Student: Which surface of the target does this binder cover?

Tutor: The target is profilin, an actin-binding protein, here from Sordariomycetes fungi. The 80-residue minibinder lays its second and third helices across a patch of strands and an adjoining helix, where nonpolar side chains sit among charged ones.

Student: These are the sequences.

Target: MSWQAYVDDSLVKSGHIDKAAIISVAGDSVWATSAGFTIKPEEMKNIANIVTGAAGASDKALAEGVHVGGERYVVFKSEDRSLYGRQGRTGILAVKTTQAILVGHYGEGVQAGNAAQTVEALADYLIKVGY

Starting binder: SAELWRALARLVERYPEMAERVRILQDIHREGQPFGRPMRLFIVAGIRRVIPGVNRRLLRRAAEARSPEEFARVLEEILQ

Tutor: All structures and binding effects here are computed, and none is an experimental measurement. Each variant is compared with the reference, the best design up to that point. Mutations are always in the binder.

Student: What does L to M at position 41 do? That leucine, in helix 3, only grazes target L62.

Tutor: Predicted binding is essentially unchanged, so the reference stays. Methionine grazes L62 too, one nonpolar side chain standing in for another.

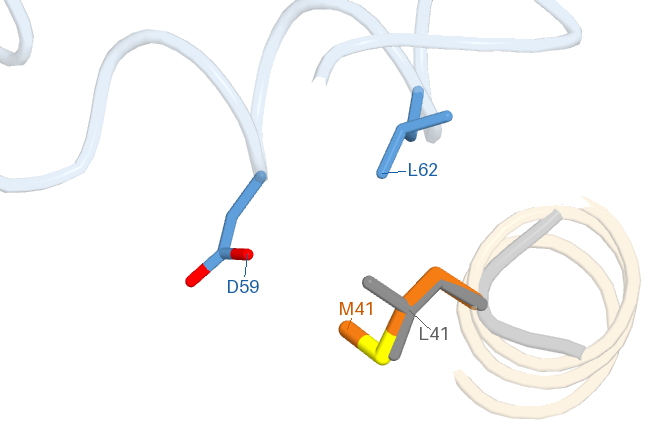
L to M at position 41 beside target D59 and L62, with the old side chain gray, the new one orange and target residues blue. Here and below, any dashes link polar atoms that lie close in one sampled model; the text counts only contacts that most of the models share.

Student: And E to V at position 20, in helix 2, where the glutamate brushes target V74?

Tutor: It is predicted to weaken binding greatly, and no reliable pose emerges. So faint a contact doesn't explain that, though losing the charge may matter.

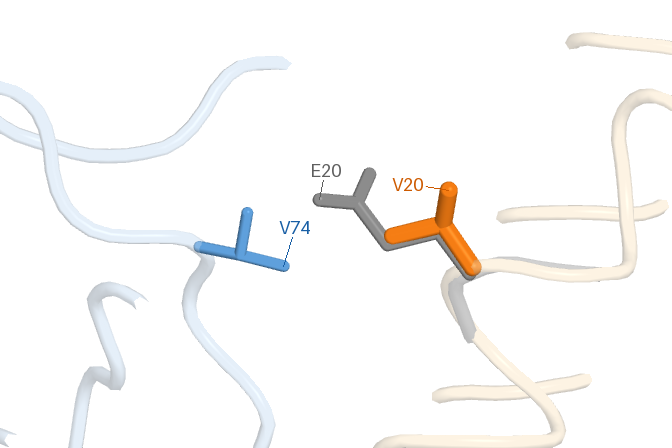
E to V at position 20, with target V74.

Student: Take I to M at position 28, E to Q at 31 and F to I at 42. Binder I28 rests on target F76, E31 forms a salt bridge with R86, and F42 covers V74, V75 and F76.

Tutor: Together they are predicted to destabilize the complex severely, leaving its arrangement uncertain. Three contacts change at once, so none can be singled out.

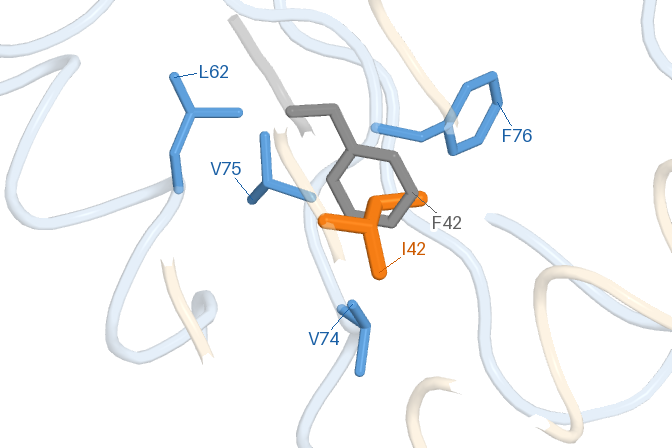
F to I at position 42, with target L62, V74, V75 and F76.

Student: What about E to A at position 31 alone, removing the side chain that pairs with target R86?

Tutor: Predicted stability hardly moves, and the reference stands. Alanine makes no lasting contact, but binder D27, a helical turn away, takes up the salt bridge with R86, which probably compensates.

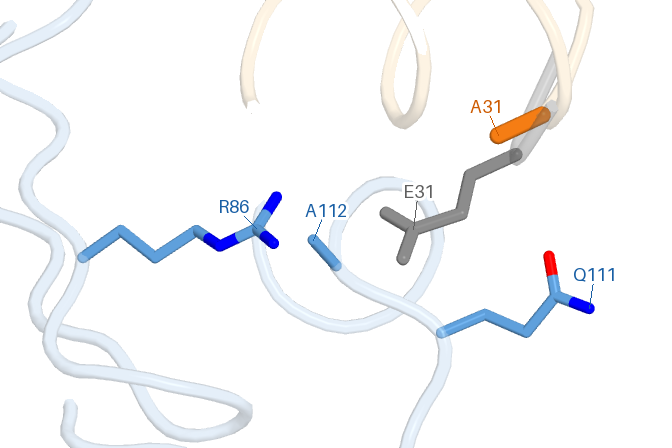
E to A at position 31, with target R86, Q111 and A112.

Student: Next come R to M at position 21, D to W at 27 and R to M at 49. Binder R21 hydrogen-bonds to the backbone of target L62 and A63, R49 bonds to and leans on A63, and D27 skims R86.

Tutor: Binding is predicted to weaken sharply, with no trustworthy pose. Methionine side chains cannot donate those hydrogen bonds, and tryptophan is bulky; either could contribute.

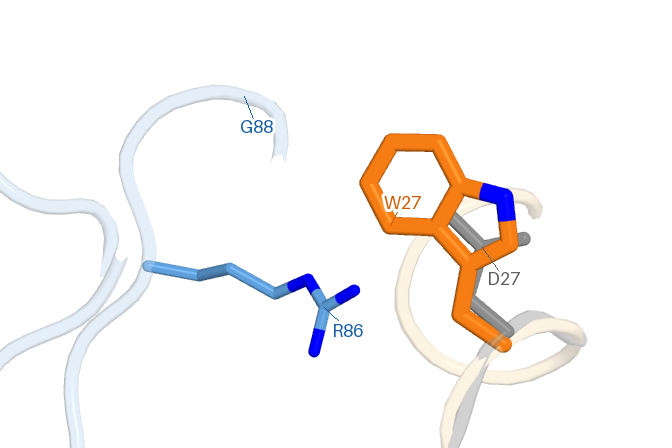
D to W at position 27, laid onto the reference pose, with target R86 and G88.

Student: How about I to A at position 24, D to G at 27 and P to D at 38? Binder I24 lies against target V74, F76 and R86, D27 skims R86, and P38 meets K77 and E79.

Tutor: This variant is predicted to destabilize the complex, and its placement is unclear. Lost nonpolar bulk, a helix-loosening glycine and an acid near target E79 are all plausible causes.

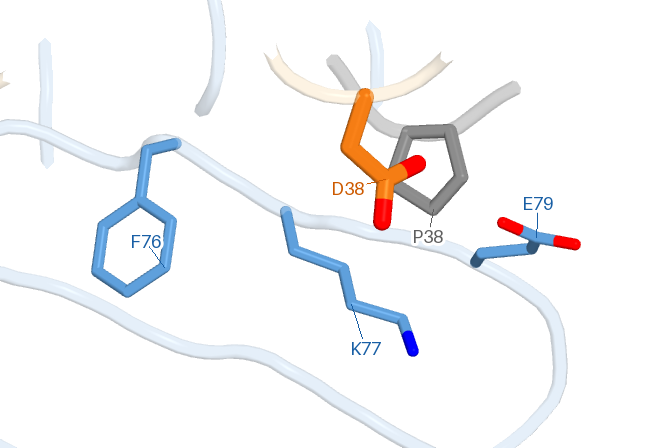
P to D at position 38, with target F76, K77 and E79.

Student: What happens with F to V at position 42, the ring covering target V74, V75 and F76?

Tutor: That is predicted to strengthen binding, and it becomes the reference. Valine touches only F76, but binder E20 gains a salt bridge to target R72 and contact with V74, while E31 bonds to the backbone of A112. Binder R21 and R49 each lose a backbone hydrogen bond, and P38 leaves target E79. The smaller side chain perhaps lets helix 2 settle more favorably.

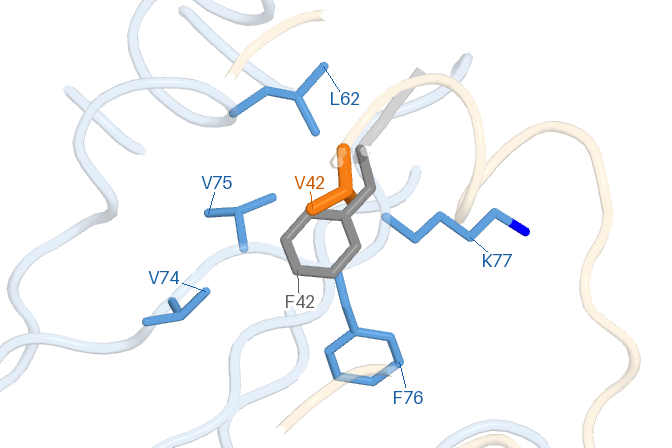
F to V at position 42, with target L62, V74, V75, F76 and K77.

Student: Now L to M at position 41 comes with R to S at 49. The leucine grazes target L62; the arginine now leans on A63 and pairs with E64.

Tutor: The pair is predicted to stabilize the complex, so both are carried forward. Methionine still grazes L62 and serine only brushes A63. With a salt bridge gone, the contacts don't explain the gain.

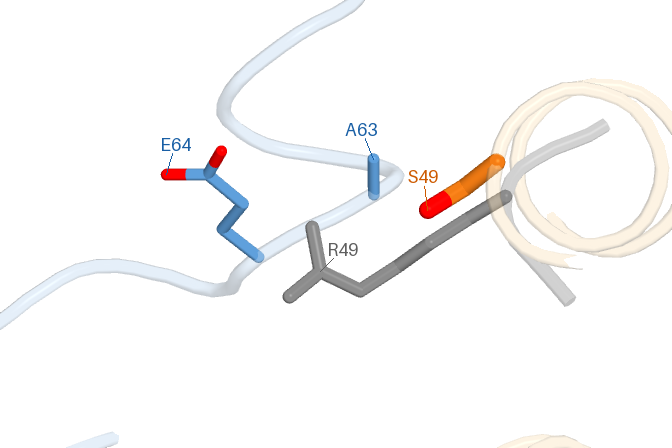
R to S at position 49, with target A63 and E64.

Student: Consider I to M at position 28, M to A at 39 and A to G at 45. Binder I28 contacts target F76 and R86, M39 skims F76, and A45 sits on L62.

Tutor: A large weakening of binding is predicted. The pose shifts: binder M28 keeps only R86, A39 has no steady partner, and G45 just brushes L62 and A63. Binder L25 leaves target F76, E31 loses its bond to A112, and R21 nears the like-charged R72. Thinner cover over F76 may contribute.

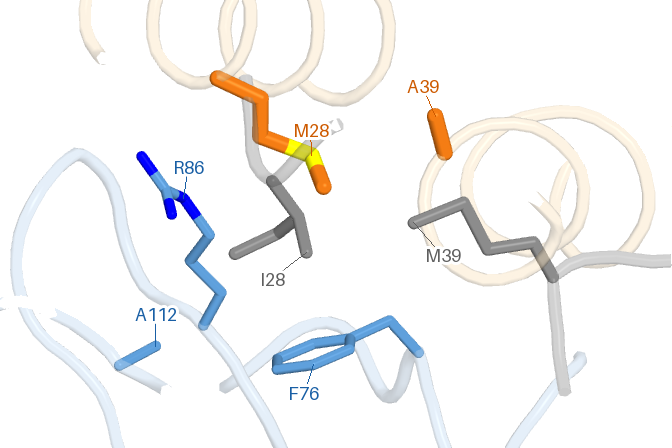
I to M at position 28 and M to A at 39, with target F76, R86 and A112.

Student: Suppose I to M at position 28 and A to G at 45 come with S to R at 49, where serine brushes target A63. The other two start from the same contacts.

Tutor: This combination is predicted to strengthen binding and becomes the reference. The pose shifts with similar losses, and M28 and G45 make the same contacts as in the previous variant. However, binder R49 rests on target A63, R21 bonds to the L62 backbone, and P38 reaches F76. Restoring R49, keeping M39, or both could account for the difference.

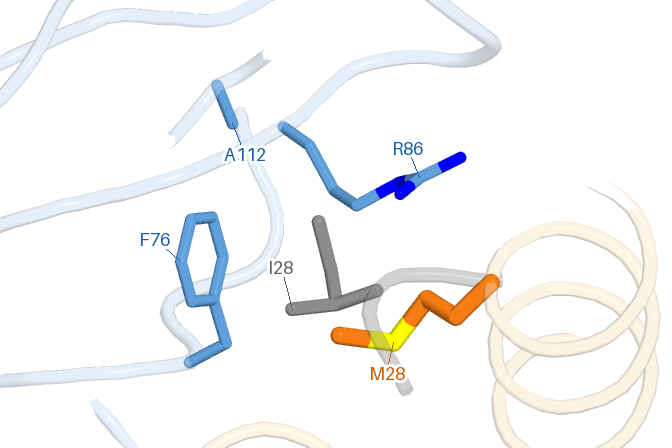
I to M at position 28, with target F76, R86 and A112.

Student: What of E to D at position 20, I to W at 24 and G to L at 45? Binder E20 pairs with target R72, I24 contacts V74 and R86, and G45 brushes L62 and A63.

Tutor: They are predicted to destabilize the complex heavily, and no dependable pose appears. The two larger side chains may crowd the interface, and aspartate may fall short of R72.

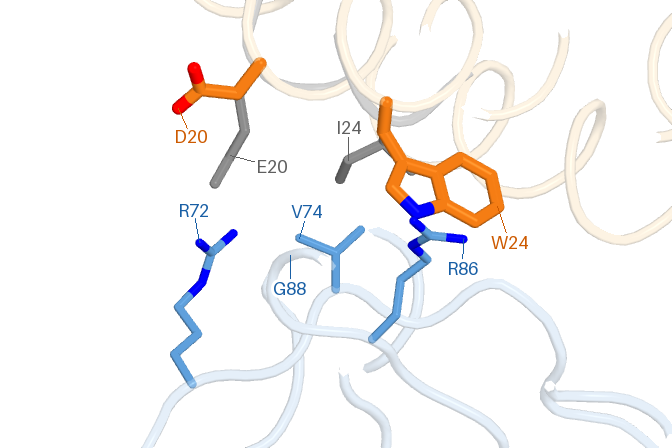
I to W at position 24 and E to D at 20, laid onto the reference pose, with target R72, V74, R86 and G88.

Student: Then there are Q to Y at position 33, M to A at 39 and V to I at 74. Binder Q33, in a loop, skims target R86; binder M39 and V74 have no steady target contact.

Tutor: The trio is predicted to stabilize the complex, and all three enter the reference. Tyrosine lies against target F76, Y84 and A112, while the other two still lack partners. As the pose shifts, binder M28 reaches F76 and E31 regains A112, though R37 leaves target E79. The ring's new packing is the likeliest reason, but no variant isolates it.

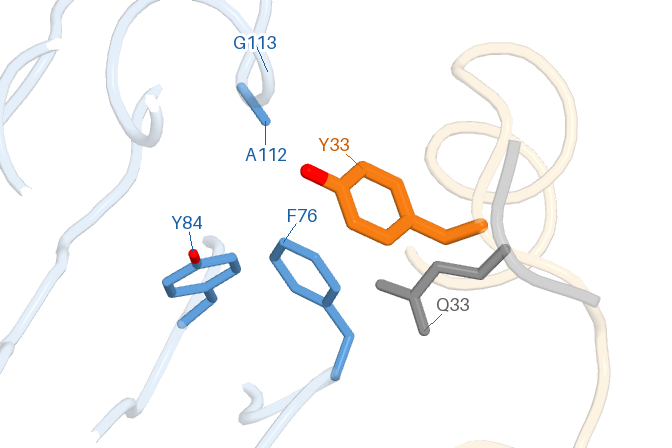
Q to Y at position 33, with the old binder laid onto the new pose, beside target F76, Y84, A112 and G113.

Student: And E to K at position 20, L to Y at 25 and G to E at 45? Binder E20 meets target R72 and V74, L25 grazes F76, and G45 brushes A63.

Tutor: Predicted binding weakens drastically, without a credible pose. Lysine would put a positive charge by R72, although either other mutation could also be responsible.

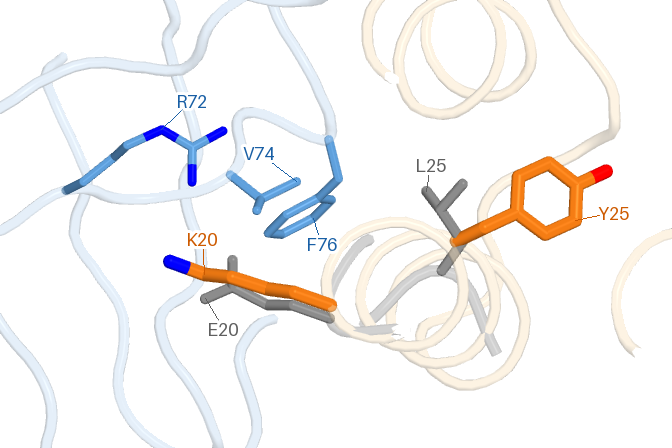
E to K at position 20 and L to Y at 25, laid onto the reference pose, with target R72, V74 and F76.

Student: What about L to Y at position 25 by itself, where leucine grazes target F76?

Tutor: Alone, it is predicted to destabilize the complex greatly. Tyrosine finds no steady contact and the pose shifts, separating binder E20 from target V74, E31 from A112 and R37 from D59. Some contacts form elsewhere, but the ring apparently disturbs how the helices sit.

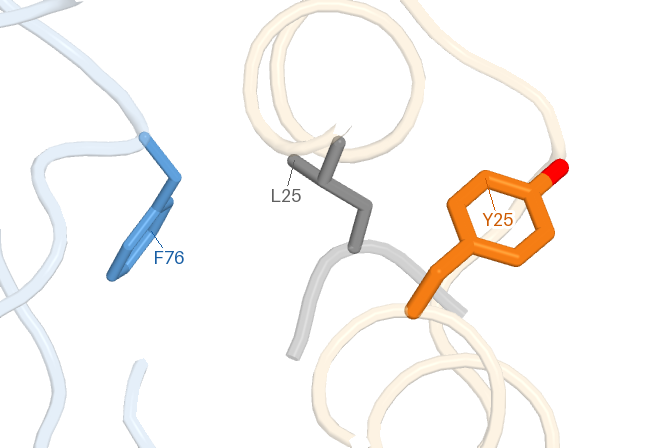
L to Y at position 25, with target F76.

Student: Take M to L at position 28, Y to W at 33 and P to Y at 38. Binder M28 touches target F76 and R86, Y33 covers F76, Y84 and A112, and P38 now sits on L62.

Tutor: These are predicted to weaken binding substantially. Leucine keeps its partners, tryptophan adds target G113, and tyrosine hydrogen-bonds to K77 and E79. Yet binder R37 and M41 lose target D59, and V42 loses L62. Helix 3's lost grip may outweigh the additions.

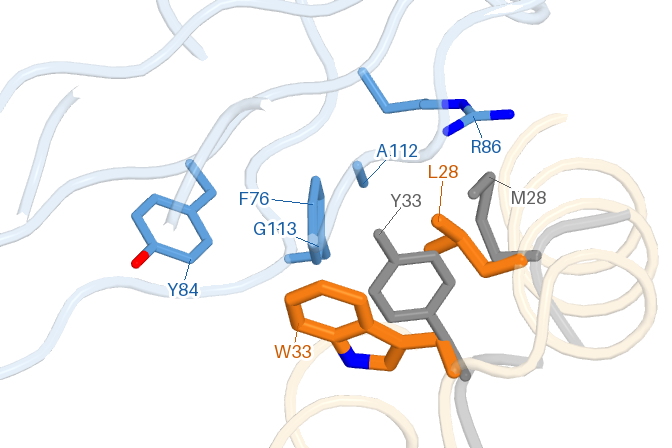
Y to W at position 33 and M to L at 28, with the old binder laid onto the new pose, beside target F76, Y84, R86, A112 and G113.

Student: How do E to I at position 20, V to A at 42 and G to Y at 46 fare? Binder E20 meets target R72 and V74, V42 contacts L62 and V74, and G46 skims A63.

Tutor: A major destabilization is predicted, with no pose to trust. The salt bridge, some nonpolar packing and the clearance glycine provides could all be lost.

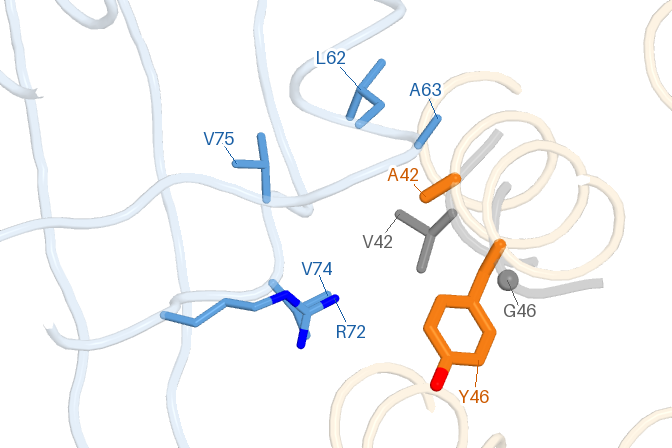
V to A at position 42 and G to Y at 46, laid onto the reference pose, with target L62, A63, R72, V74 and V75.

Student: And E to D at position 31? The glutamate pairs with target R86 and bonds to the A112 backbone.

Tutor: It is predicted to weaken binding greatly, leaving the pose unresolved. Aspartate may be too short to serve both partners. Alanine is tolerated in the starting design, where the A112 bond is absent, so the requirement probably depends on the pose.

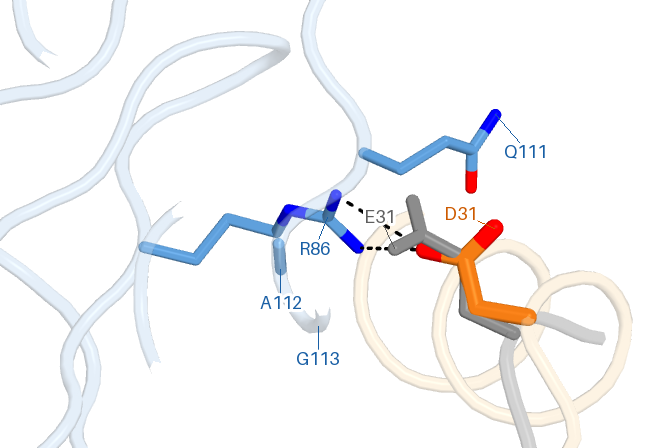
E to D at position 31, with target R86, Q111, A112 and G113.

Student: What does V to M at position 42 do, with valine against target L62 and V74?

Tutor: The complex is predicted to be strongly destabilized. Methionine keeps V74 but trades L62 for F76, and binder D27 pairs with target R86. As with phenylalanine, a larger side chain seems to suit this spot less well.

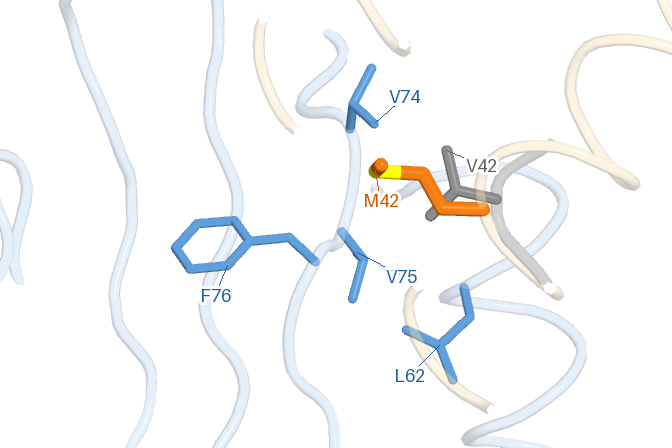
V to M at position 42, with target L62, V74, V75 and F76.

Student: Which design is best overall?

Tutor: The reference that introduces Y33. Against the start, it carries M28, Y33, A39, M41, V42, G45 and I74. It is predicted to bind far more strongly, with a confidently modelled interface.

Final binder: SAELWRALARLVERYPEMAERVRILQDMHREGYPFGRPARMVIVGGIRRVIPGVNRRLLRRAAEARSPEEFARILEEILQ

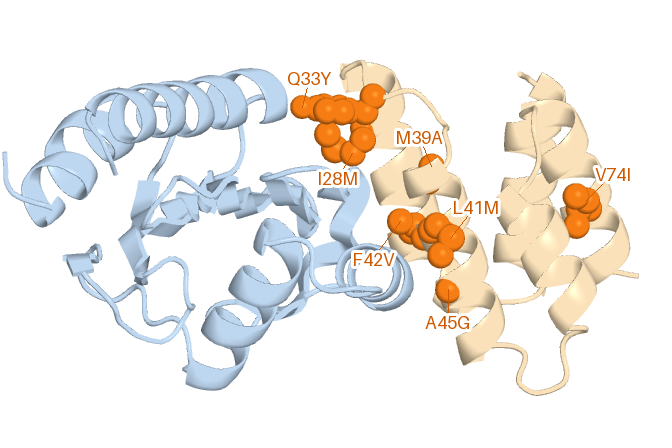
The final complex, with the target pale blue, the binder pale orange and side chains that differ from the start as orange spheres.

Student: So what does this target want from a binder?

Tutor: The predictions favor nonpolar cover over target L62, V74 and F76, supplied by binder I24, M28, P38, M41 and a compact valine at 42, with a loop tyrosine at 33 reaching Y84 and A112. Around that, they favor glutamates at 20 and 31 facing target R72 and R86, and arginines at 21 and 37 meeting the A63 backbone and D59.

They disfavor valine at binder position 20, tyrosine at 25, aspartate at 31, and methionine or phenylalanine at 42. Bulky residues at 24, 38, 45 and 46 also look unfavorable, though that evidence comes only from combined mutations.